Engineer: The target is a DapH/DapD/GlmU-related protein from Pseudomonadota, possibly a single domain of it: MLRRFGARVGAEAHVHPSVRIAIPWKLTLGAQCAVGDRAVLYALGPITVGTRATVSQGAHLCAGTHDLALQHRPLVKAPISIGADAWIAADAFIGPGVTVGTGAVVGARAVVTKDVAERWIVAGNPARPIRKMEK

The starting binder is a nanobody, numbered sequentially along its chain: QVQLQESGGGVVGPGGSLRLACAFSGRRLGFVDDAWFRQTPGEERDFVAAIDLSGSDTSYGDFVEGRFTITRDNAKNTVNLQMNFLKPEDTADYYCAAIEERRFLDYEIYWGQGTQVTVSS

Here is the predicted structure of the unmutated complex.
């Protein structure tokens, strides 16, 4: 179904049927990634989810935003990249233009508006670095 | 309500060209992308191409292989699909679509009636 709408979907990618996807033709899902129940992939800018990455239930990848002065400004689009083996925990929000590095962990309900370095754990709103994982 | 009207379908030999047009009327704020899909009998619709409102951000289905070009003419409020090097497997009903975000995370797809493209020797 997703491939018929232009999404690039790698082998053994698992997307829960309840996932909401806007603009599937800008979506790339890496091999063996998982996208959980009720997650939202708002791909106004391209969204890439890396190999074996997990986007947990209710997580929100928002590659676009509306300016508060919407009448005078066009839609703002910026890509989101989720690195291989990264884990986006339940109900987390990833804003436009964010790169989440390989193996990074975004804590539940975190609001991420800045890049997350490889293997770092971030949490909170706005998300802040907690610690770097060993491997 | 937004209305979509396709035109330009027809019959052409292999290697030939056709240009499809989709005319929009009744657009409101909140529309994001416009697209072309195609459908053969008994199958689900397949993505062909998409273009954003600026006209500069385009996407294509893998089977297109550089043979089709989607463009936007904002003065005429149309989206066009130039199809070159047509093959028999391109035979299908072609539908234009407009995507509206009605409110945050609430999307609606509006479809045209379709235009038939037949590629036969």
């Amino acid at each position: 179904m997703l491939r018929r709408f232009g999404a690039r979907v790698g082998a053994e990618a698992h997307v829960h049927p309840s996932v909401r996807i806007a603009i599937p033709w800008k979506l790339t899902l890496g091999a063996q990634c998982a996208v959980g129940d009720r997650a939202v992939l708002y791909a106004l800018g391209p969204i890439t989810v890396g190999t074996r990455a997990t986007v947990s239930q209710g997580a929100h990848l928002c590659a676009g935003t509306h300016d508060l002065a919407l009448q005078h400004r066009p839609l703002v689009k910026a890509p989101i990249s989720i690195g291989a083996d990264a884990w986006i925990a339940a109900d987390a929000f990833i804003g436009p233009g964010v790169t989440v590095g390989t193996g990074a962990v975004v804590g539940a309900r975190a609001v991420v508006t800045k890049d997350v370095a490889e293997r770092w754990i971030v949490a909170g709103n706005p998300a802040r670095p907690i610690r770097k994982m060993e491997k | 309500q937004v209305q979509l009207q396709e035109s330009g379908g027809g019959v052409v030999g292999p290697g030939g060209s056709l240009r499809l047009a989709c005319a929009f009327s009744g657009r409101r704020l909140g529309f994001v992308d416009d697209a072309w899909f195609r459908q053969t009998p008994g199958e689900e619709r397949d993505f062909v191409a998409a273009i954003d409102l600026s006209g500069s951000d385009t996407s294509y289905g893998d089977f297109v292989e550089g043979r089709f070009t989607i463009t936007r003419d904002n003065a005429k409020n149309t989206v066009n699909l130039q199809m070159n090097f047509l093959k028999p497997e391109d035979t299908a009903d072609y539908y234009c679509a407009a995507i509206e975000e009605r409110r945050f995370l609430d999307y609606e797809i509006y479809w045209g009636q379709g235009t038939q493209v037949t590629v036969s020797s």

Analyst: All structures and binding effects here are predicted by computation, not measured in a laboratory.

Engineer: Rate D33W+F104N: helps, hurts, or neutral?

Analyst: Neutral in the prediction, so the starting design remains the running best. In the binder's CDR1, Asp33 hydrogen-bonds to the target's Trp25. Tryptophan gives up that bond but spreads over Ile23, Trp25 and Lys26. In CDR3, Phe104 only grazes the target's Cys62, and asparagine only grazes Arg20. The substitutions may each matter little, or they may cancel.

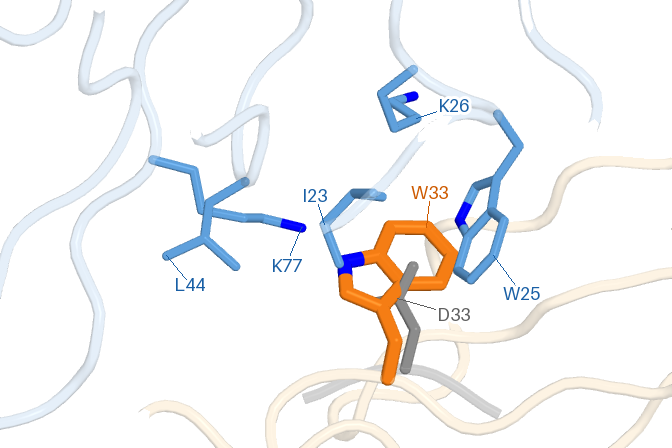
D33W beside the target's Ile23, Trp25 and Lys26, with the old side chain gray, the new one orange and target residues blue. Throughout, dashed lines are the polar contacts of just the one model drawn; the text counts only contacts that most of the models share.

Engineer: Would F104Y strengthen how the binder grips the target?

Analyst: Yes, it is predicted to strengthen binding, and it becomes the running best. Where phenylalanine hardly engages, Tyr104 lies against the target's Tyr42 and His60 and hydrogen-bonds to His60. The added hydroxyl plausibly anchors the ring on these strand residues, outweighing the loss of a hydrogen bond from the binder's Glu101 to the target's His66.

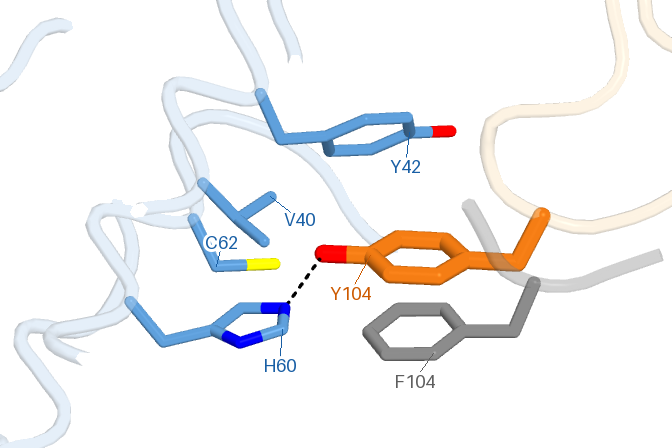
F104Y with the target's Val40, Tyr42, His60 and Cys62.

Engineer: Is E101Y+Y107W likely to hurt the interaction with the target?

Analyst: Yes, it likely hurts it, and neither substitution is kept. In CDR3, Glu101 hydrogen-bonds to the target's Tyr42, whereas tyrosine rests on Ile23 and Leu44 without that bond. Trp107 extends its predecessor's contact with Ala22 to Ile21 and Tyr42. Meanwhile, the binder's Asp52 and Asp57 lose their salt bridges to Lys77, which pairs with the binder's Asp33 instead. The extra bulk may displace the binder, though neither substitution can be singled out.

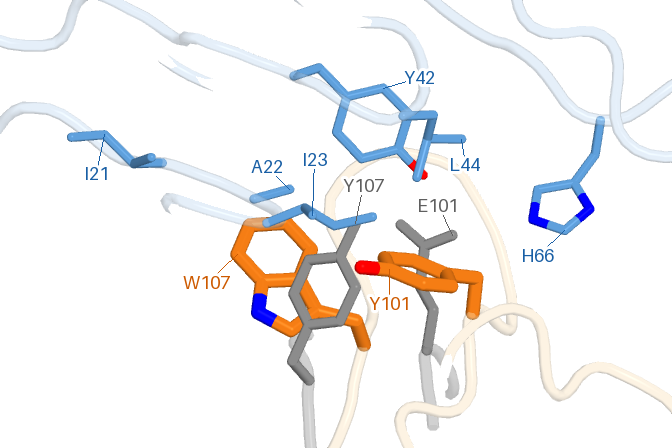
E101Y+Y107W among the target's Ile21, Ala22, Ile23, Tyr42 and Leu44.

Engineer: Rate E101F on its own: helps, hurts, or neutral?

Analyst: It hurts predicted binding, so Glu101 stays. Phenylalanine touches a broad patch of the target, made of Ala22, Ile23, Tyr42, Leu44 and His66, but cannot keep the hydrogen bond to Tyr42. The binder's Asp57 also loses its salt bridge to Lys77. This position seems to value a polar partner above wider coverage.

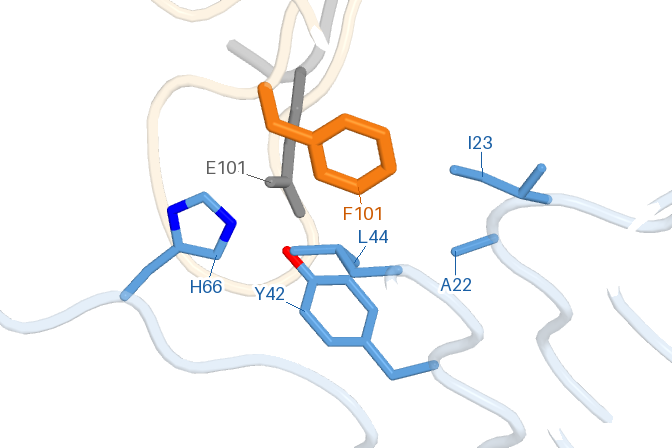
E101F with the target's Ala22, Ile23, Tyr42, Leu44 and His66.

Engineer: Would L105Y tighten the binder's grip?

Analyst: No, the predicted grip weakens, and the variant is dropped. Leu105 in CDR3 sits against the target's Arg20, Val40 and Tyr42, and its backbone hydrogen-bonds to Arg20. Tyrosine retains that bond but trades the packing against Arg20 for His60. It may crowd the patch that the binder's Tyr104 already uses, although the contacts show no clear cause.

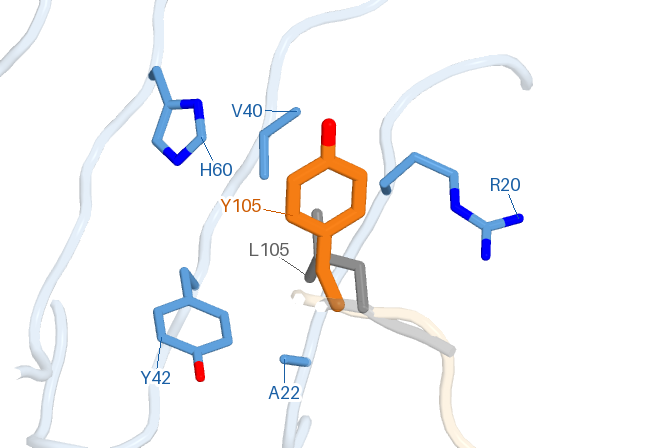
L105Y near the target's Arg20, Val40, Tyr42 and His60.

Engineer: Is Y104D likely to harm the interaction?

Analyst: Yes, it probably does, so Tyr104 stays. Aspartate loses both the ring's contact with the target's Tyr42 and His60 and the hydrogen bond to His60. It merely brushes Arg20, forming no salt bridge, and the binder's Leu105 also comes away from that arginine. A short acid seems unable to span the space tyrosine fills.

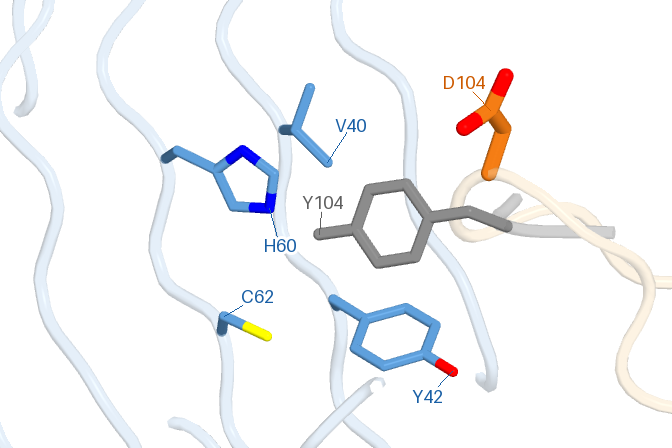
Y104D with the target's Val40, Tyr42, His60 and Cys62.

Engineer: Rate L105P: helps, hurts, or neutral?

Analyst: It helps in the prediction and becomes the running best. Proline keeps contact with the target's Val40 but gives up the backbone hydrogen bond to Arg20 and the contact with Tyr42. The gains appear elsewhere: the binder's Asp33 and Ile99 reach the target's Ile23, and its Ala35 meets Trp25. Proline restricts the backbone, so it may hold CDR3 in a shape that seats the whole binder better.

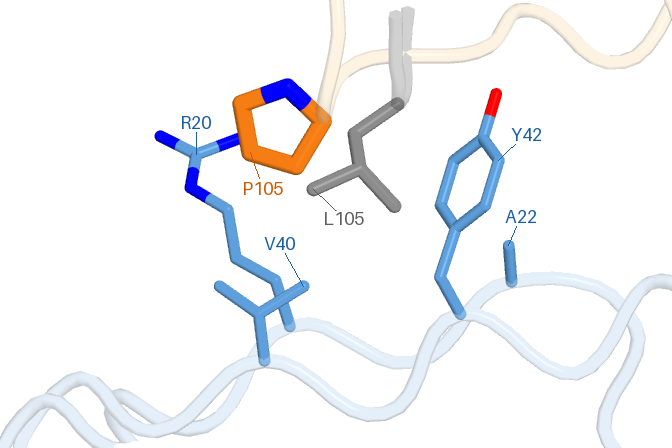
L105P beside the target's Arg20, Ala22, Val40 and Tyr42.

Engineer: Would A50G strengthen the hold on the target?

Analyst: No, predicted binding stays roughly where it is, and Ala50 is retained. Its methyl group in CDR2 touches the target's Trp25, which glycine scarcely reaches. The binder's Asp33 also leaves Trp25 and forms salt bridges with Lys26 and Lys77, while its Asp57 loses Lys77. The new charge pairs may offset the losses.

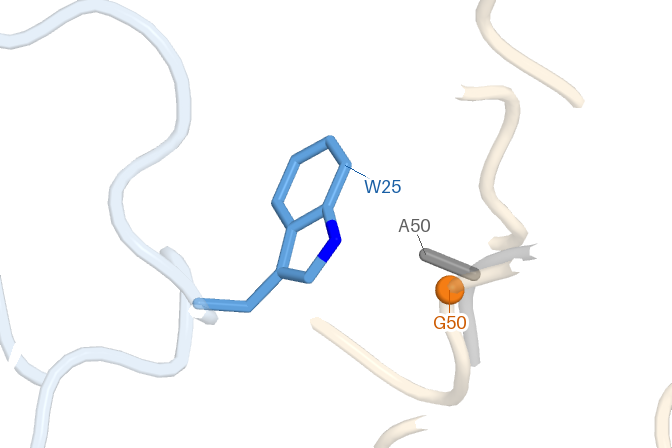
A50G next to the target's Trp25.

Engineer: Is D33Q+Y107V likely to hurt binding?

Analyst: No, it should actually help, and both substitutions enter the running best. Gln33 preserves aspartate's contacts with the target's Ile23 and Trp25, including the hydrogen bond to Trp25. Val107 stays against Ala22 but gives up tyrosine's contact with Ile21 and the hydrogen bond to its backbone. The binder's Glu101 now reaches Leu44. A neutral amide may suit the hydrophobic surroundings, or a smaller residue may let CDR3 settle, but their shares cannot be separated.

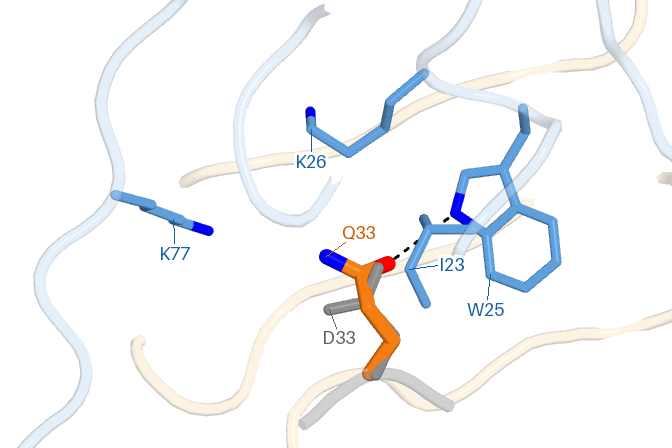
D33Q with the target's Ile23, Trp25, Lys26 and Lys77.

Engineer: Rate D57E+P105G: helps, hurts, or neutral?

Analyst: It hurts by a large margin in the prediction, and both are discarded. Glu57 in CDR2 keeps aspartate's salt bridges to the target's Lys26 and Lys77. Pro105 by now rests against Arg20 as well as Val40, while glycine only skims the surface. The binder also loses Tyr104's hydrogen bond to His60, Ala35's contact with Trp25 and Glu101's with Leu44. A loosened CDR3 is the likelier cause, though the glycine is not tested alone.

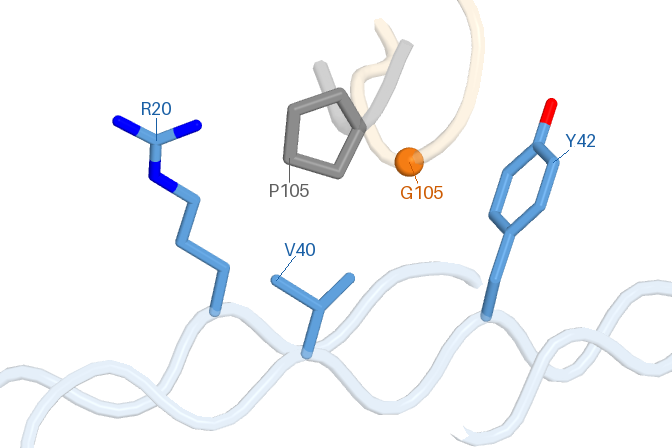
P105G near the target's Arg20, Val40 and Tyr42.

Engineer: Would Y104K give a stronger grip?

Analyst: No, the modelled grip is weaker, so tyrosine stays. Lysine still lies along the target's Tyr42 and Cys62, but leaves His60 and hydrogen-bonds to the backbone of Gly64. The binder's Ala35 and Glu101 lose Trp25 and Leu44, respectively. Length and a different hydrogen bond apparently cannot replace a ring anchored at His60.

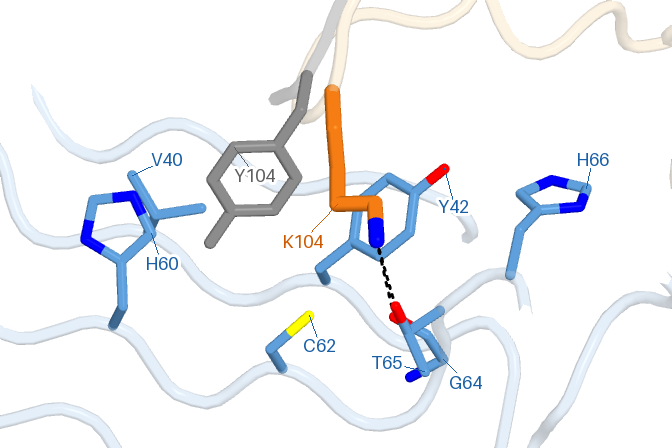
Y104K with the target's Tyr42, His60, Cys62 and Gly64.

Engineer: Is the reversal P105L likely to hurt the interaction?

Analyst: Yes, it is expected to, and proline is retained. Leucine makes backbone hydrogen bonds to the target's Arg20 and Tyr42, but exchanges proline's packing against Arg20 and Val40 for Tyr42. The binder's Asp106 loses its salt bridge to Arg20, its Val107 shifts from Ala22 to Tyr42, and its Glu101 leaves Leu44. The shape of the loop seems to matter more than the added hydrogen bonds.

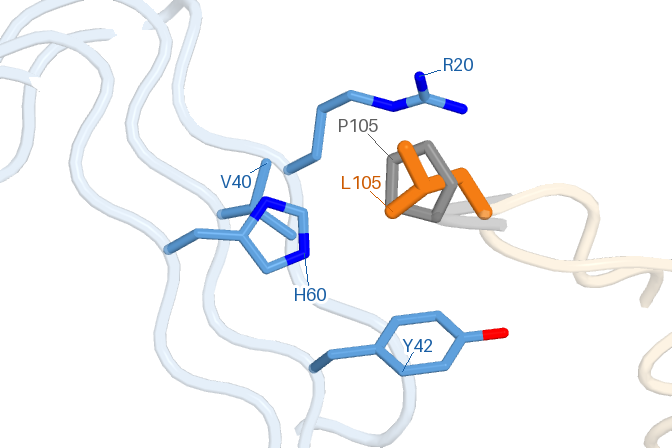
P105L beside the target's Arg20, Val40 and Tyr42.

Engineer: Rate L29M+V32M: helps, hurts, or neutral?

Analyst: Neutral, as modelled, and the running best is unchanged. Both lie in CDR1. Leu29 just brushes the target's His72, and methionine finds no lasting partner. Met32 adds Leu44 to valine's contact with Leu75, but the binder's Glu101 loses Leu44 and its hydrogen bond to Tyr42, and Val107 leaves Ala22. CDR1 may be gaining at the expense of CDR3.

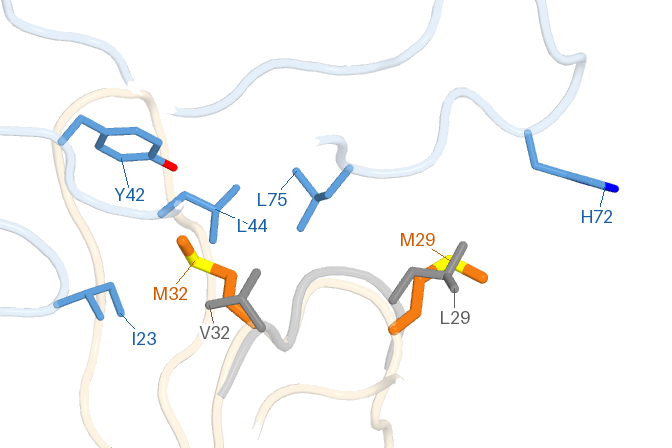
L29M+V32M with the target's Tyr42, Leu44, His72 and Leu75.

Engineer: Would L29Y strengthen binding?

Analyst: No, predicted binding hardly moves, so Leu29 stays. Tyrosine loses the faint touch on the target's His72 and makes no persistent contact in its place. The position appears too peripheral for a larger side chain to help.

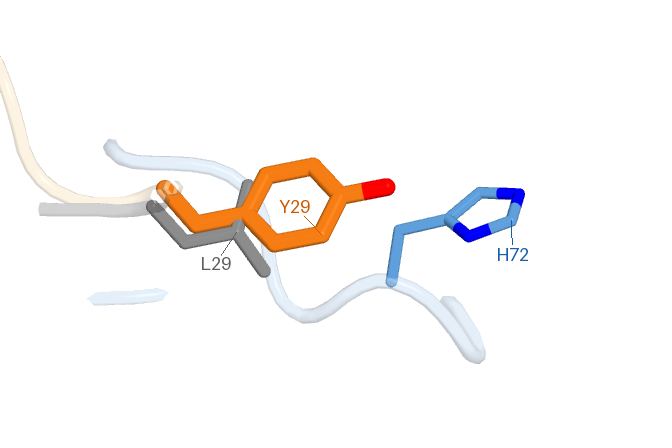
L29Y near the target's His72.

Engineer: Is P105V+I109L likely to damage the interaction?

Analyst: Yes, it likely does, and neither is carried forward. Val105 touches the target's Val40, Tyr42 and Cys62 but leaves Arg20. Position 109 in CDR3 stays clear of the target with either residue. The binder's Gln33, Ala35 and Glu101 lose Ile23, Trp25 and Leu44, respectively. That fits the loss of proline's restraint, although an indirect effect of Leu109 remains possible.

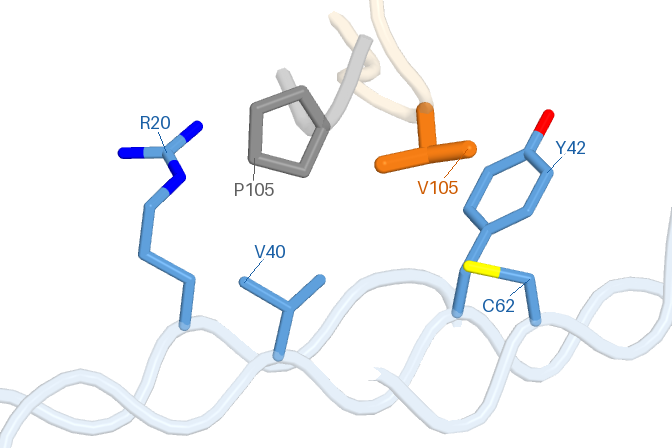
P105V with the target's Arg20, Val40, Tyr42 and Cys62.

Engineer: Rate S59L+D106Y: helps, hurts, or neutral?

Analyst: It hurts computed binding, so both are dropped. In CDR2, Leu59 makes real contact with the target's Trp25, which serine only grazes. In CDR3, Tyr106 leans against Arg20 but forfeits aspartate's salt bridge to it. The binder's Gln33 also loses Ile23, and its Glu101 loses Leu44. The missing charge pair is a plausible cause, but leucine could also be crowding Trp25.

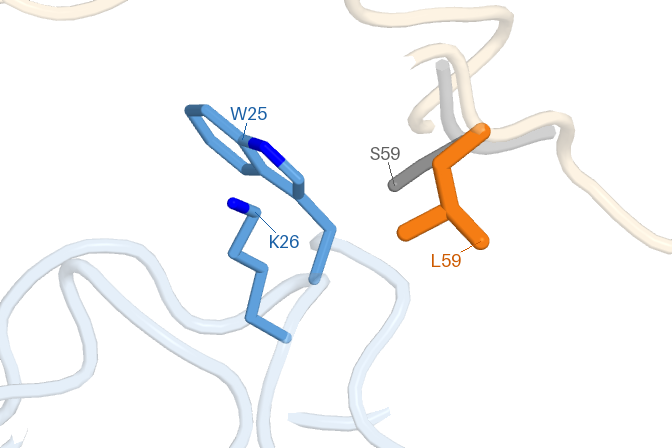
S59L beside the target's Trp25 and Lys26.

Engineer: Would I109K improve the grip on the target?

Analyst: No, binding is predicted to stay about the same, and Ile109 is kept. Neither isoleucine nor lysine holds a contact with the target, so the added positive charge seems to have nothing to act on.

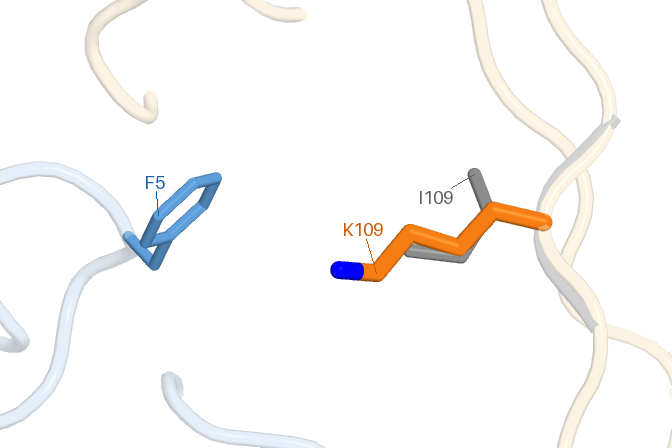
I109K with the target's Phe5.

Engineer: Is Q33W+E101Y likely to hurt the interaction?

Analyst: Yes, it probably hurts, so the running best stands. Trp33 covers the target's Ile23, Trp25 and Lys26 but lacks glutamine's hydrogen bond to Trp25. Tyr101 lies against Tyr42 and Leu44, without the hydrogen bonds that glutamate makes to Tyr42 and His66 in the running best. The binder's Ala35 also loses Trp25. The blame cannot be divided, though every variant with an aromatic at 101 fares worse.

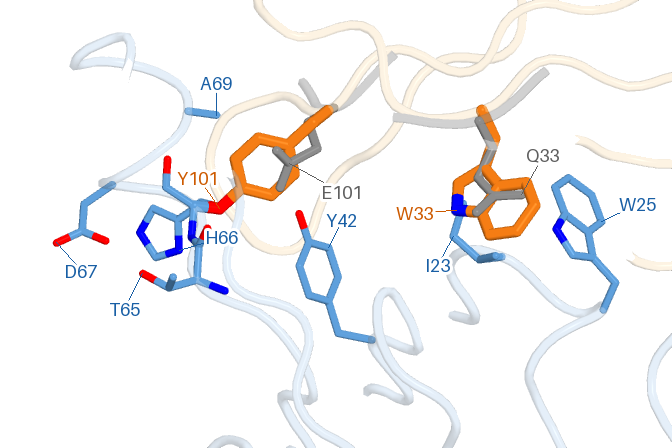
Q33W+E101Y among the target's Ile23, Trp25, Tyr42 and His66.

Engineer: Which design comes out best overall?

Analyst: The one carrying D33Q+F104Y+L105P+Y107V. It is predicted to bind far better than the start, and its interface is modelled with confidence.

Its sequence is: QVQLQESGGGVVGPGGSLRLACAFSGRRLGFVQDAWFRQTPGEERDFVAAIDLSGSDTSYGDFVEGRFTITRDNAKNTVNLQMNFLKPEDTADYYCAAIEERRYPDVEIYWGQGTQVTVSS

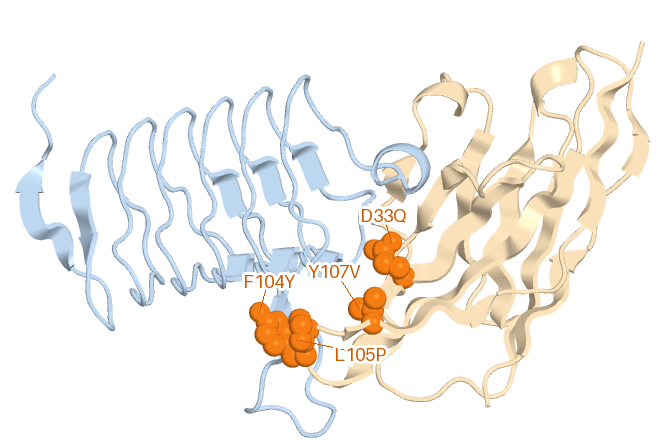
The whole final complex, with the target pale blue, the binder pale orange and the side chains that differ from the start as orange spheres.

Engineer: What does this target want from a binder?

Analyst: The predictions favor enclosing the target's Trp25 with the binder's hydrophobic Ala35, Phe37, Phe47, Ala50 and Ile99, with Gln33 supplying a hydrogen bond. Acidic binder residues meet the surrounding positive charges: Glu43 and Asp46 pair with Arg4, Asp62 with Arg8, Asp52 and Asp57 with Lys77, Asp57 also with Lys26, and Asp106 with Arg20. Most of these supporting residues are never varied, so their roles are inferred from contacts.

The clearest preferences lie in the binder's CDR3. The predictions favor glutamate at 101 for hydrogen bonds to the target's Tyr42 and His66, tyrosine at 104 to cover Tyr42 and bond to His60, and proline at 105 over Arg20 and Val40. A compact valine at 107 suits Ala22, though its benefit is seen only together with Gln33.

They argue against aromatics at 101, against aspartate or lysine at 104, and against replacing Pro105, with the glycine-bearing variant faring worst. Positions 29 and 109 offer little. On this target, substitutions that widen contact often fare worse in the predictions when they sacrifice a well-placed polar bond or the shape of CDR3.